The target is the sulfur carrier protein ThiS from Alphaproteobacteria.

Target sequence: MSATISVNGLQKAATATTVFDLLREESIDPGARFLAVAINGTVVPRSKWDGAQINPGDDIEIVSAAPGG

Starting antibody Fv, with heavy (HC) and light (LC) chains each numbered sequentially: VH: EVQLVQSGAEVKKPGSSVKVSCKASGYISDIYNIHWVRQAPGQGLEWIGEIFVVFELTKYNQKFKDRATLTVDKSTSTAYMELSSLRSEDTAVYYCARSSTRISPNVFDVWGQGTLVTVSS VL: DIQMTQSPSSVSASVGDRVTITCKASQSIGNNLAWYQQKPGKSPKLLIYKTGNLASGVPSRFSDSGSGTDFTLTISSLQPEDFATYFCQQYNSYPLTFGGGTKVEIK

Here is the predicted structure of the unmutated complex.
């Protein structure tokens, strides 16, 4: 049942292994100035994105300060 | 379940400042944005600005940028709006509101109960 | 700034009536529009966002349509709890702006 993750409330397959992999799957520039990621409500620092593991059932939030108008 | 609880009503003299608090409870995420919106008696809604809490980054409606200051105390999950150089036309109910990553950062799915600020001479 | 013009400013209606409220943006906002309901003395409550997306707990008698500059909110069969003021809000660009409101009142 937990072969998926939630990204900003939308279910997707649990294919990414790290935060960095997830950002690439979502076509998000990991170098963007105001970009934050939380796993299960806890912010993952940018310095840890390449090692931060994503597991099935995780609730992931991705936020940017420059939301597209 | 997220709730936003605001500080009580204020009566202020022209030229003074007011600081309204907005405490989030039931909140489990480090990521949230708090917006501030006001409503003068019998009138519509006016966006003052927002704070991206995770970045402590503010954006202001240009109309208010010289008088409004938005801050947050992360340790208490409390956002603040300070408005200076008050005038009678600042009399309004001031709302804080949260946006959701599940909808849009600019759509307000949770609102505080409102804080009436009355500026009287 | 994007000006949001709502019409009518008020409407008198009876329970069971179909009510339509319009909102016009001064420039294209795509479908980046939200609708709120506000009852006297209460905070606004989110009804609909991004055309057709009802917020949790909102009855199906509420619907909206539109894209670009012209938008409508429809209440298909007005209920007693629907007498309130309704606001549109664009979220296409800063500053975020609201329509002037439409008061739906009992006939």
């Amino acid at each position: 049942m937990s072969a998926t993750i939630s990204v900003n409330g939308l279910q997707k397959a649990a294919t990414a292994t790290t935060v960095f992999d997830l950002l690439r799957e979502e076509s998000i520039d990991p170098g963007a100035r105001f970009l934050a990621v939380a796993i299960n409500g806890t912010v993952v620092p940018r310095s840890k994105w390449d090692g931060a593991q994503i597991n099935p059932g995780d609730d992931i939030e991705i936020v940017s300060a420059a939301p597209g108008g | 379940e997220v709730q936003l609880v605001q500080s009580g009503a204020e009566v202020k003299k022209p030229g003074s400042s007011v600081k309204v608090s907005c405490k989030a409870s039931g909140y489990i995420s480090d990521i949230y944005n708090i917006h501030w919106v006001r409503q003068a008696p019998g009138q519509g809604l006016e966006w003052i600005g927002e704070i991206f809490v995770v970045f402590e980054l503010t954006k202001y409606n240009q109309k208010f940028k010289d008088r409004a200051t938005l801050t947050v105390d992360k340790s208490t999950s409390t956002a603040y709006m300070e408005l200076s150089s008050l005038r009678s036309e600042d009399t309004a109910v001031y709302y804080c509101a949260r946006s959701s990553t599940r909808i849009s950062p600019n759509v307000f799915d949770v609102w505080g109960q409102g804080t009436l600020v009355t500026v009287s001479s | 700034d994007i000006q949001m013009t709502q019409s009518p400013s008020s409407v008198s209606a009876s329970v069971g009536d179909r009510v339509t409220i319009t909102c016009k943006a001064s420039q294209s906002i795509g479908n980046n529009l939200a609708w709120y309901q506000q009852k006297p003395g209460k905070s606004p409550k989110l009804l609909i966002y991004k055309t057709g997306n009802l917020a949790s707990g909102v009855p199906s008698r509420f619907s909206d349509s539109g894209s670009g500059t012209d938008f409508t909110l429809t209440i298909s069969s007005l209920q007693p709890e629907d007498f309130a003021t309704y606001f549109c809000q664009q979220y296409n660009s800063y500053p975020l702006t609201f329509g002037g409101g439409t008061k739906v009142e009992i006939k």

All structures and binding outcomes here are predicted, not measured.

When HC Asp30Tyr is introduced into CDR-H1, the predicted complex is weaker than for the starting design. The aspartate rests against target Val43 and hydrogen-bonds to its backbone, while its own backbone pairs with target Gly41. Tyrosine keeps none of this, perhaps because the ring cannot sit so close to the target loop, so the aspartate stays.

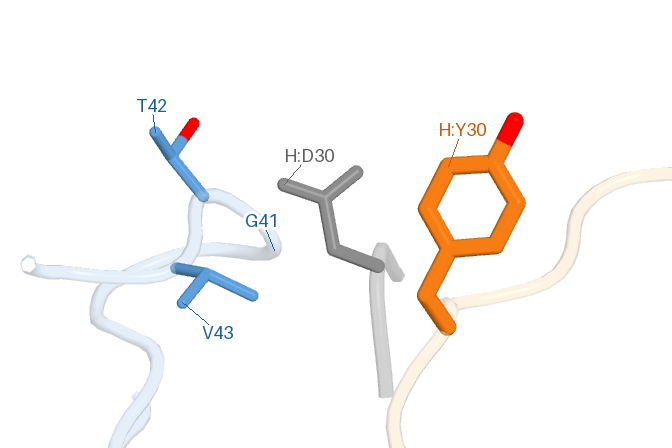
HC Asp30Tyr beside target Gly41, Thr42 and Val43, with the old side chain gray, the new one orange and target residues blue. Here and below, any dashes link polar atoms that lie close in one sampled model; the text goes by what most predictions agree on, which may be fewer bonds.

HC Ile31Met with HC Pro105Asn is expected to improve binding. HC Ile31 lies across target strand residues Ala36, Val37, Ala38, Glu61 and Val63, and the longer methionine also reaches Val43 and Ile62. In CDR-H3, HC Asn105 grazes target Ser64, although HC Ser29 and Asp30 lose their hydrogen bonds to the target. This step cannot apportion the credit, and both mutations carry forward.

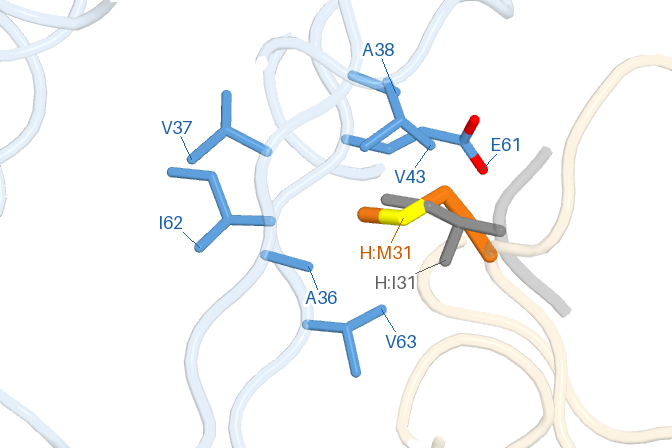
HC Ile31Met among target Ala36, Val43, Ile62 and Val63.

With HC Met31Tyr, Leu57Val and Thr101Trp in place, modelled binding is far weaker than for the best design so far. No reliable pose emerges. Large rings may crowd the strand surface and displace the HC Thr101 hydrogen bond to target Glu61, while valine may fall short of target Phe34. The set is dropped.

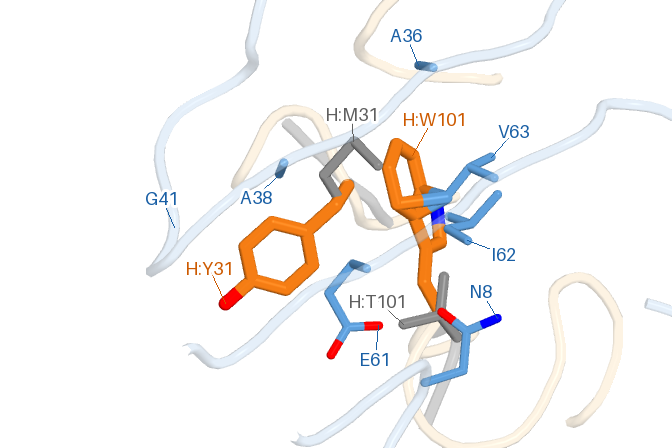
HC Met31Tyr and Thr101Trp near target Asn8, Ala36, Glu61 and Val63.

After HC Met31Ala and Phe52Leu, the binder is predicted to show a large loss in affinity, and it cannot be placed with confidence. Both mutations shrink hydrophobic side chains, one covering the target strands and the other touching target Ala65, so lost packing is a plausible cause. Neither is kept.

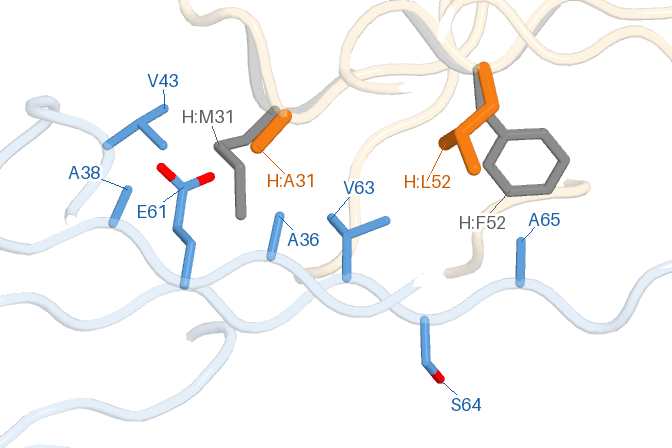
HC Met31Ala and Phe52Leu laid onto the earlier pose, near target Ala36, Val63 and Ala65.

When HC Met31Ile, HC Ile103Leu and LC Tyr94Val are introduced, the computed complex is tighter. Isoleucine gives up target Ile62 but keeps Val43. The hydrogen bonds return from HC Ser29 to target Glu61 and from HC Asp30 to target Gly41 and Val43, while HC Lys59 loses its bond to the target Ala66 backbone. The restored CDR-H1 bonding may explain the gain, though the other mutations, which make no steady target contact, could act indirectly. All three carry forward.

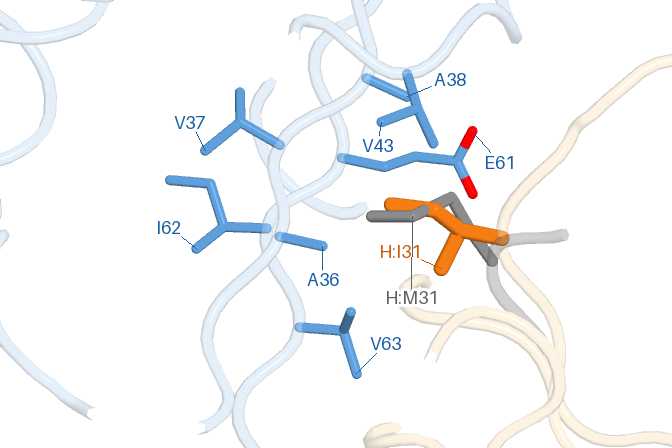
HC Met31Ile against target Ala36, Val43, Glu61 and Ile62.

HC Val54Ile, in CDR-H2, is expected to weaken binding sharply. Valine touches target Ala36, and isoleucine adds Val43, but HC Ser29 and Asp30 again lose their hydrogen bonds. The extra bulk seems to nudge CDR-H1 out of position, and valine stays.

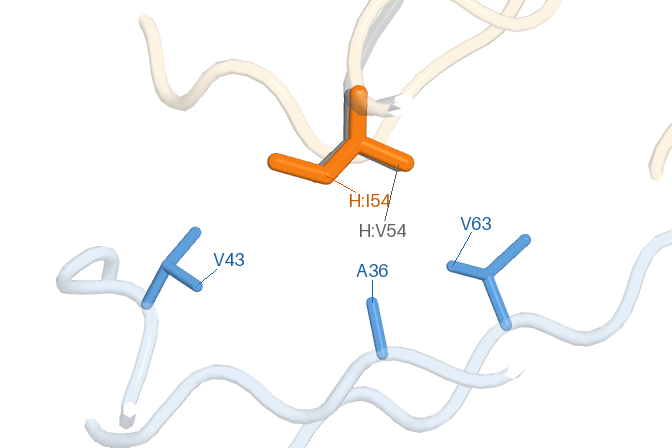
HC Val54Ile beside target Ala36, Val43 and Val63.

With HC Ile31Met and Arg102Gly in place, predicted binding is much weaker, with no dependable pose. HC Arg102, in CDR-H3, normally lies along target Asn8 and Gly9 and forms a salt bridge with Asp59. Since methionine has already been accommodated at HC 31, suspicion falls on glycine, which removes the charge and may loosen the loop, though its effect is not isolated. The pair is discarded.

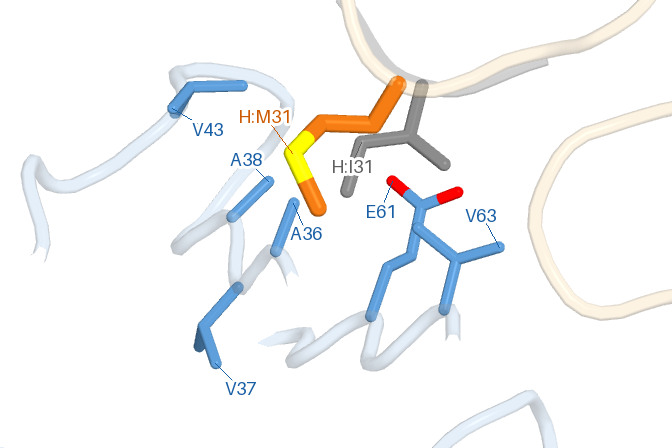
HC Ile31Met superposed on the earlier pose, with target Ala36, Val43, Glu61 and Val63.

After HC Lys59Ile, the binder shows a predicted gain in affinity over the best design so far. This CDR-H2 lysine touches the target's C-terminal Gly69, whereas isoleucine has no lasting target contact. The contacts do not explain the gain, but the mutation is retained.

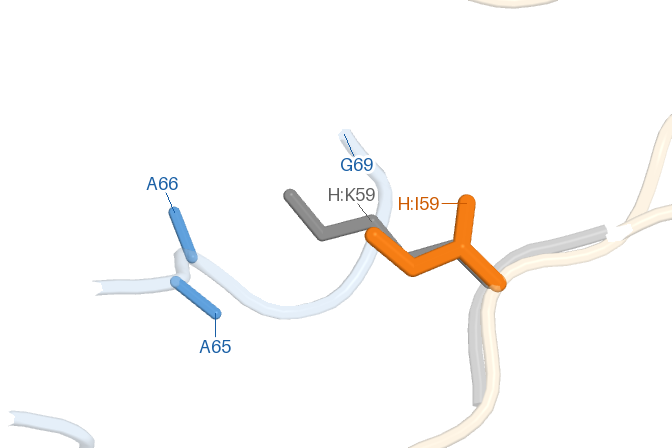
HC Lys59Ile near target Ala65, Ala66 and Gly69.

When HC Val54Tyr and Leu57Ala are introduced, the modelled complex is far weaker. Tyrosine reaches target Val43 as well as Ala36, alanine lets go of target Phe34, and HC Ile31 slips off target Glu61. Crowding at HC 54 would fit the isoleucine result there, but the lost Phe34 packing may matter too. Neither mutation survives.

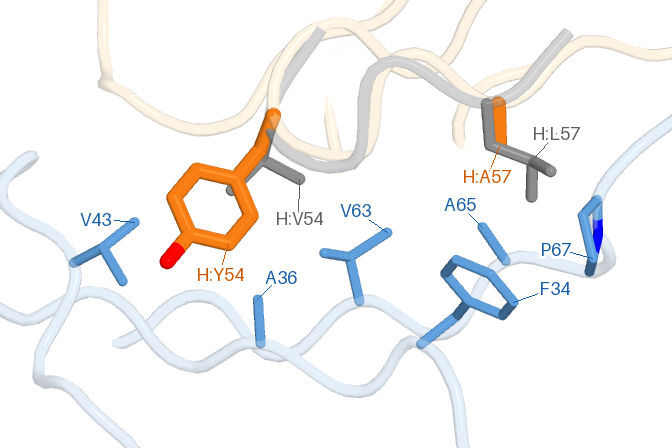
HC Val54Tyr and Leu57Ala with target Phe34, Ala36 and Val43.

HC Ser100Asn is expected to weaken binding. Neither residue steadily touches the target, and the only change is added packing of HC Arg102 against target Glu61. The contacts offer no clear reason, though the shape of CDR-H3 may be affected. Serine stays.

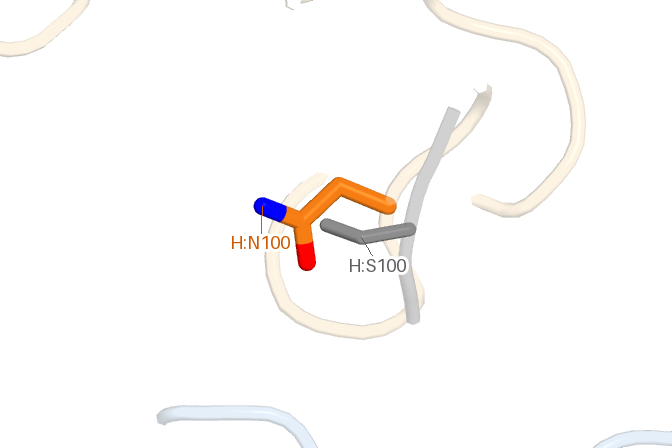
HC Ser100Asn, with no target residue close enough to draw.

With HC Ile31Met alone in place, computed binding is weaker than for the best design so far. Methionine again reaches target Ile62, and again the HC Ser29 and Asp30 hydrogen bonds go. The extra packing apparently does not repay that loss, so isoleucine stays. The gain in the second step may therefore owe more to HC Pro105Asn, though the surrounding sequence differs.

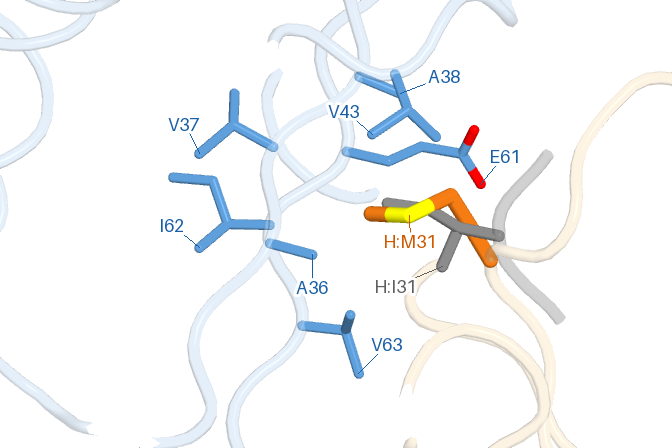
HC Ile31Met beside target Val43, Glu61, Ile62 and Val63.

After HC Phe55Arg, Leu57Val and Arg102Asn, the binder is expected to lose much of its affinity, and its placement is uncertain. HC Phe55 ordinarily covers target Phe34, Leu35, Ala36, Val63 and Ala65, a nonpolar patch that should suit arginine poorly. Asparagine also cannot replace the HC Arg102 salt bridges, which now involve target Asp59 and Glu61. The set is rejected.

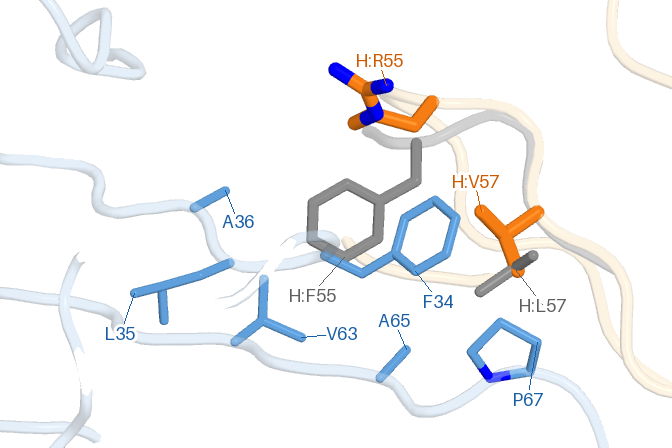
HC Phe55Arg and Leu57Val laid onto the earlier pose, facing target Phe34, Leu35 and Ala36.

When HC Asp30Asn, HC Phe52Asn and LC Val94Tyr are introduced, the predicted complex is much weaker and has no trustworthy geometry. A polar amide replaces the ring that meets target Val63 and Ala65, and HC 30 loses its charge beside the target Val43 backbone. LC Val94 only brushes target Gly69. Any of these mutations could contribute, and none is kept.

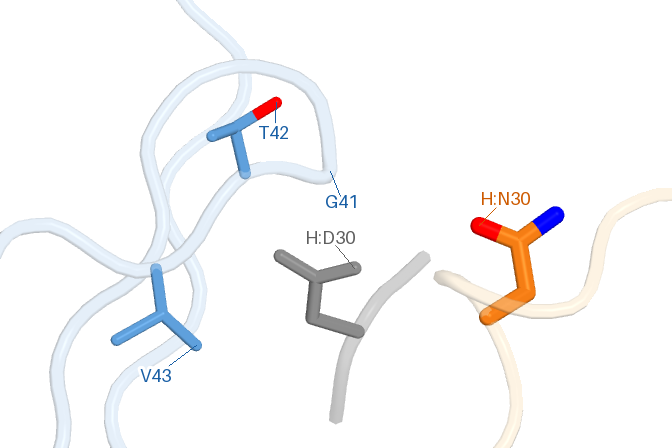
HC Asp30Asn superposed on the earlier pose, beside target Gly41, Thr42 and Val43.

HC Asp30Leu with HC Arg102Ala is expected to weaken binding greatly. Leucine still leans on target Val43, but the hydrogen bonds to that loop vanish. Alanine only skims target Asn8 and Gly9 and forms no salt bridge. Losing polar anchors in both CDRs probably accounts for the drop, and the pair is set aside.

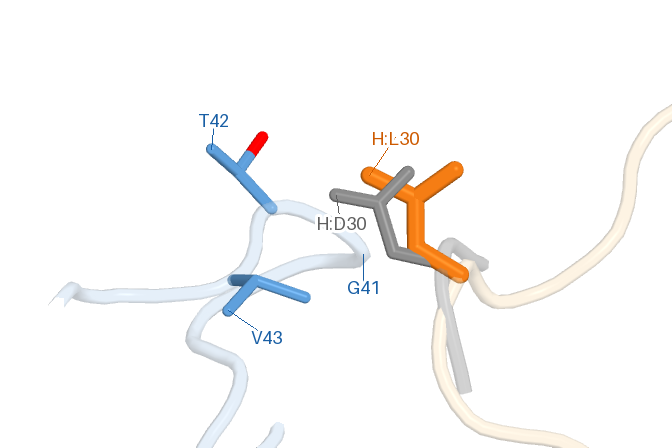
HC Asp30Leu next to target Gly41, Thr42 and Val43.

With HC Ser29Glu, Ile31Asp and Arg102Lys in place, modelled binding is far weaker, and no convincing pose is found. The new carboxylates would sit near target Glu61, inviting repulsion, and one replaces a central hydrophobic side chain. Lysine keeps the positive charge but lacks arginine's broad guanidinium group. These mutations are dropped too.

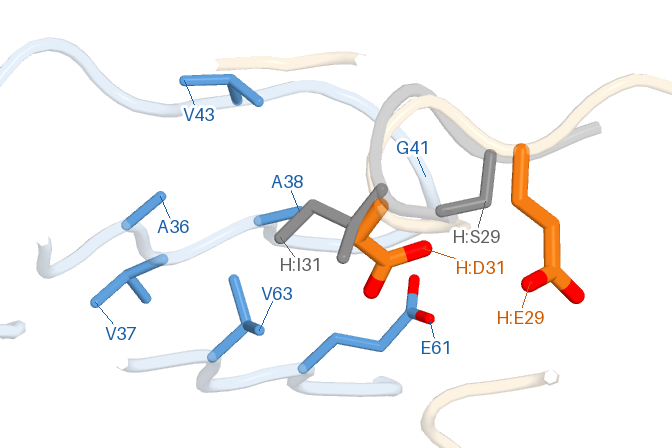
HC Ile31Asp and Ser29Glu laid onto the earlier pose, near target Ala38, Val43 and Glu61.

After HC Asp30Leu, Phe52Val and Thr101Trp, the binder shows a large computed loss in affinity. Leucine scarcely reaches target Val43, valine keeps target Ala65 but loses Val63, and tryptophan trades target Asn8 and Glu61 for Val63. HC Ser29 also loses its hydrogen bond and HC Ile31 lifts off target Ala36 and Val37, suggesting that the interface is being prised open. None carries forward.

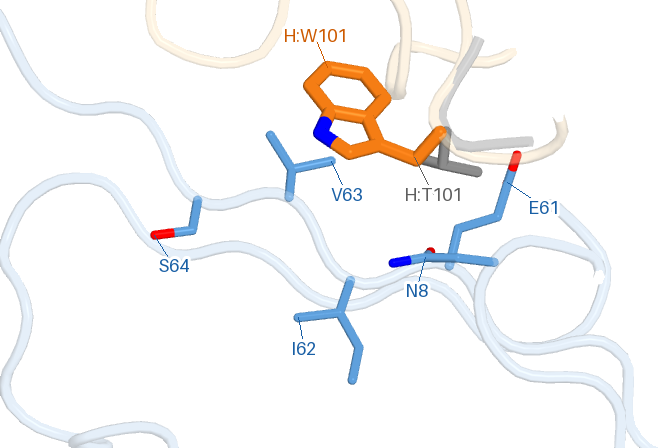
HC Thr101Trp among target Asn8, Glu61 and Val63.

When HC Phe55Gln is introduced, the predicted complex is far weaker, with no reliable placement of the binder. This time the mutation stands alone, so the loss belongs to this position. The likely reason is that a polar amide cannot stand in for the ring on the nonpolar patch around target Phe34 and Val63. Phenylalanine stays.

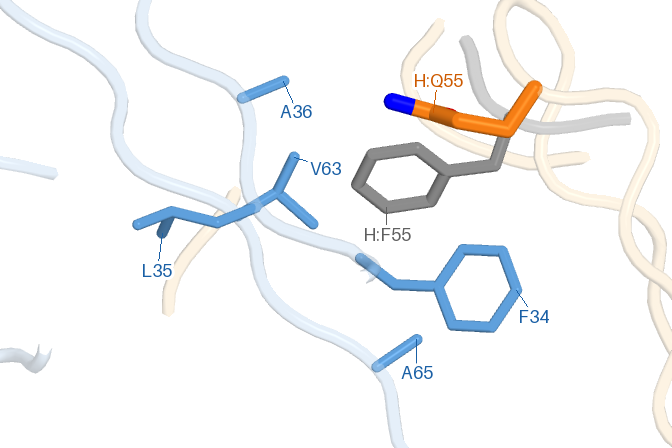
HC Phe55Gln superposed on the earlier pose, against target Phe34, Leu35, Ala36, Val63 and Ala65.

The best design overall comes from the eighth step and differs from the start by HC Lys59Ile, HC Ile103Leu, HC Pro105Asn and LC Tyr94Val. It is predicted to bind far better than the starting design, with moderate confidence in the modelled interface.

Final sequence: VH: EVQLVQSGAEVKKPGSSVKVSCKASGYISDIYNIHWVRQAPGQGLEWIGEIFVVFELTIYNQKFKDRATLTVDKSTSTAYMELSSLRSEDTAVYYCARSSTRLSNNVFDVWGQGTLVTVSS VL: DIQMTQSPSSVSASVGDRVTITCKASQSIGNNLAWYQQKPGKSPKLLIYKTGNLASGVPSRFSDSGSGTDFTLTISSLQPEDFATYFCQQYNSVPLTFGGGTKVEIK

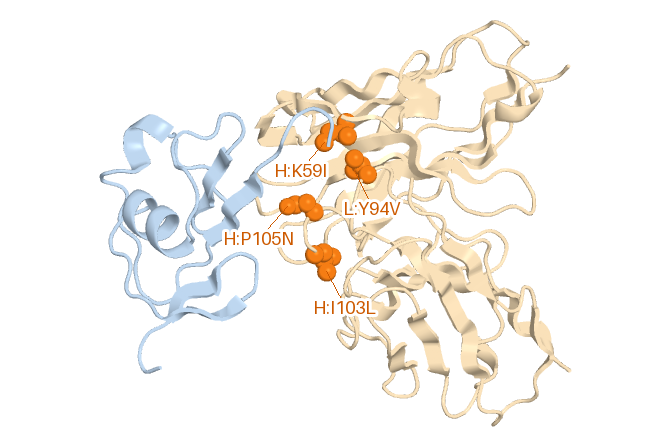
The final complex, with the target pale blue, the binder pale orange and side chains that differ from the start as orange spheres.

For ThiS, the predictions favor a heavy-chain interface with a hydrophobic centre and polar anchors beside it. The centre is isoleucine at HC 31, across the target strands, and phenylalanine at HC 55, on the patch around target Phe34 and Val63, with a compact valine at HC 54. HC Phe52 and Leu57 extend that packing, though they are only changed in combinations. The anchors are aspartate at HC 30, against the backbone of target Gly41 and Val43, small hydroxyl side chains at HC 29 and 101 for target Glu61, and arginine at HC 102 for target Asp59 and Glu61. Of these anchors, only HC 30 is tested alone.

The predictions disfavor polar residues on the nonpolar patch, extra bulk at HC 30 or 54, and mutation sets that put acids near target Glu61 or remove HC Arg102. Added packing tends not to help when it costs the CDR-H1 hydrogen bonds. The favored design keeps its core residues and differs only at peripheral positions with little direct contact with the target.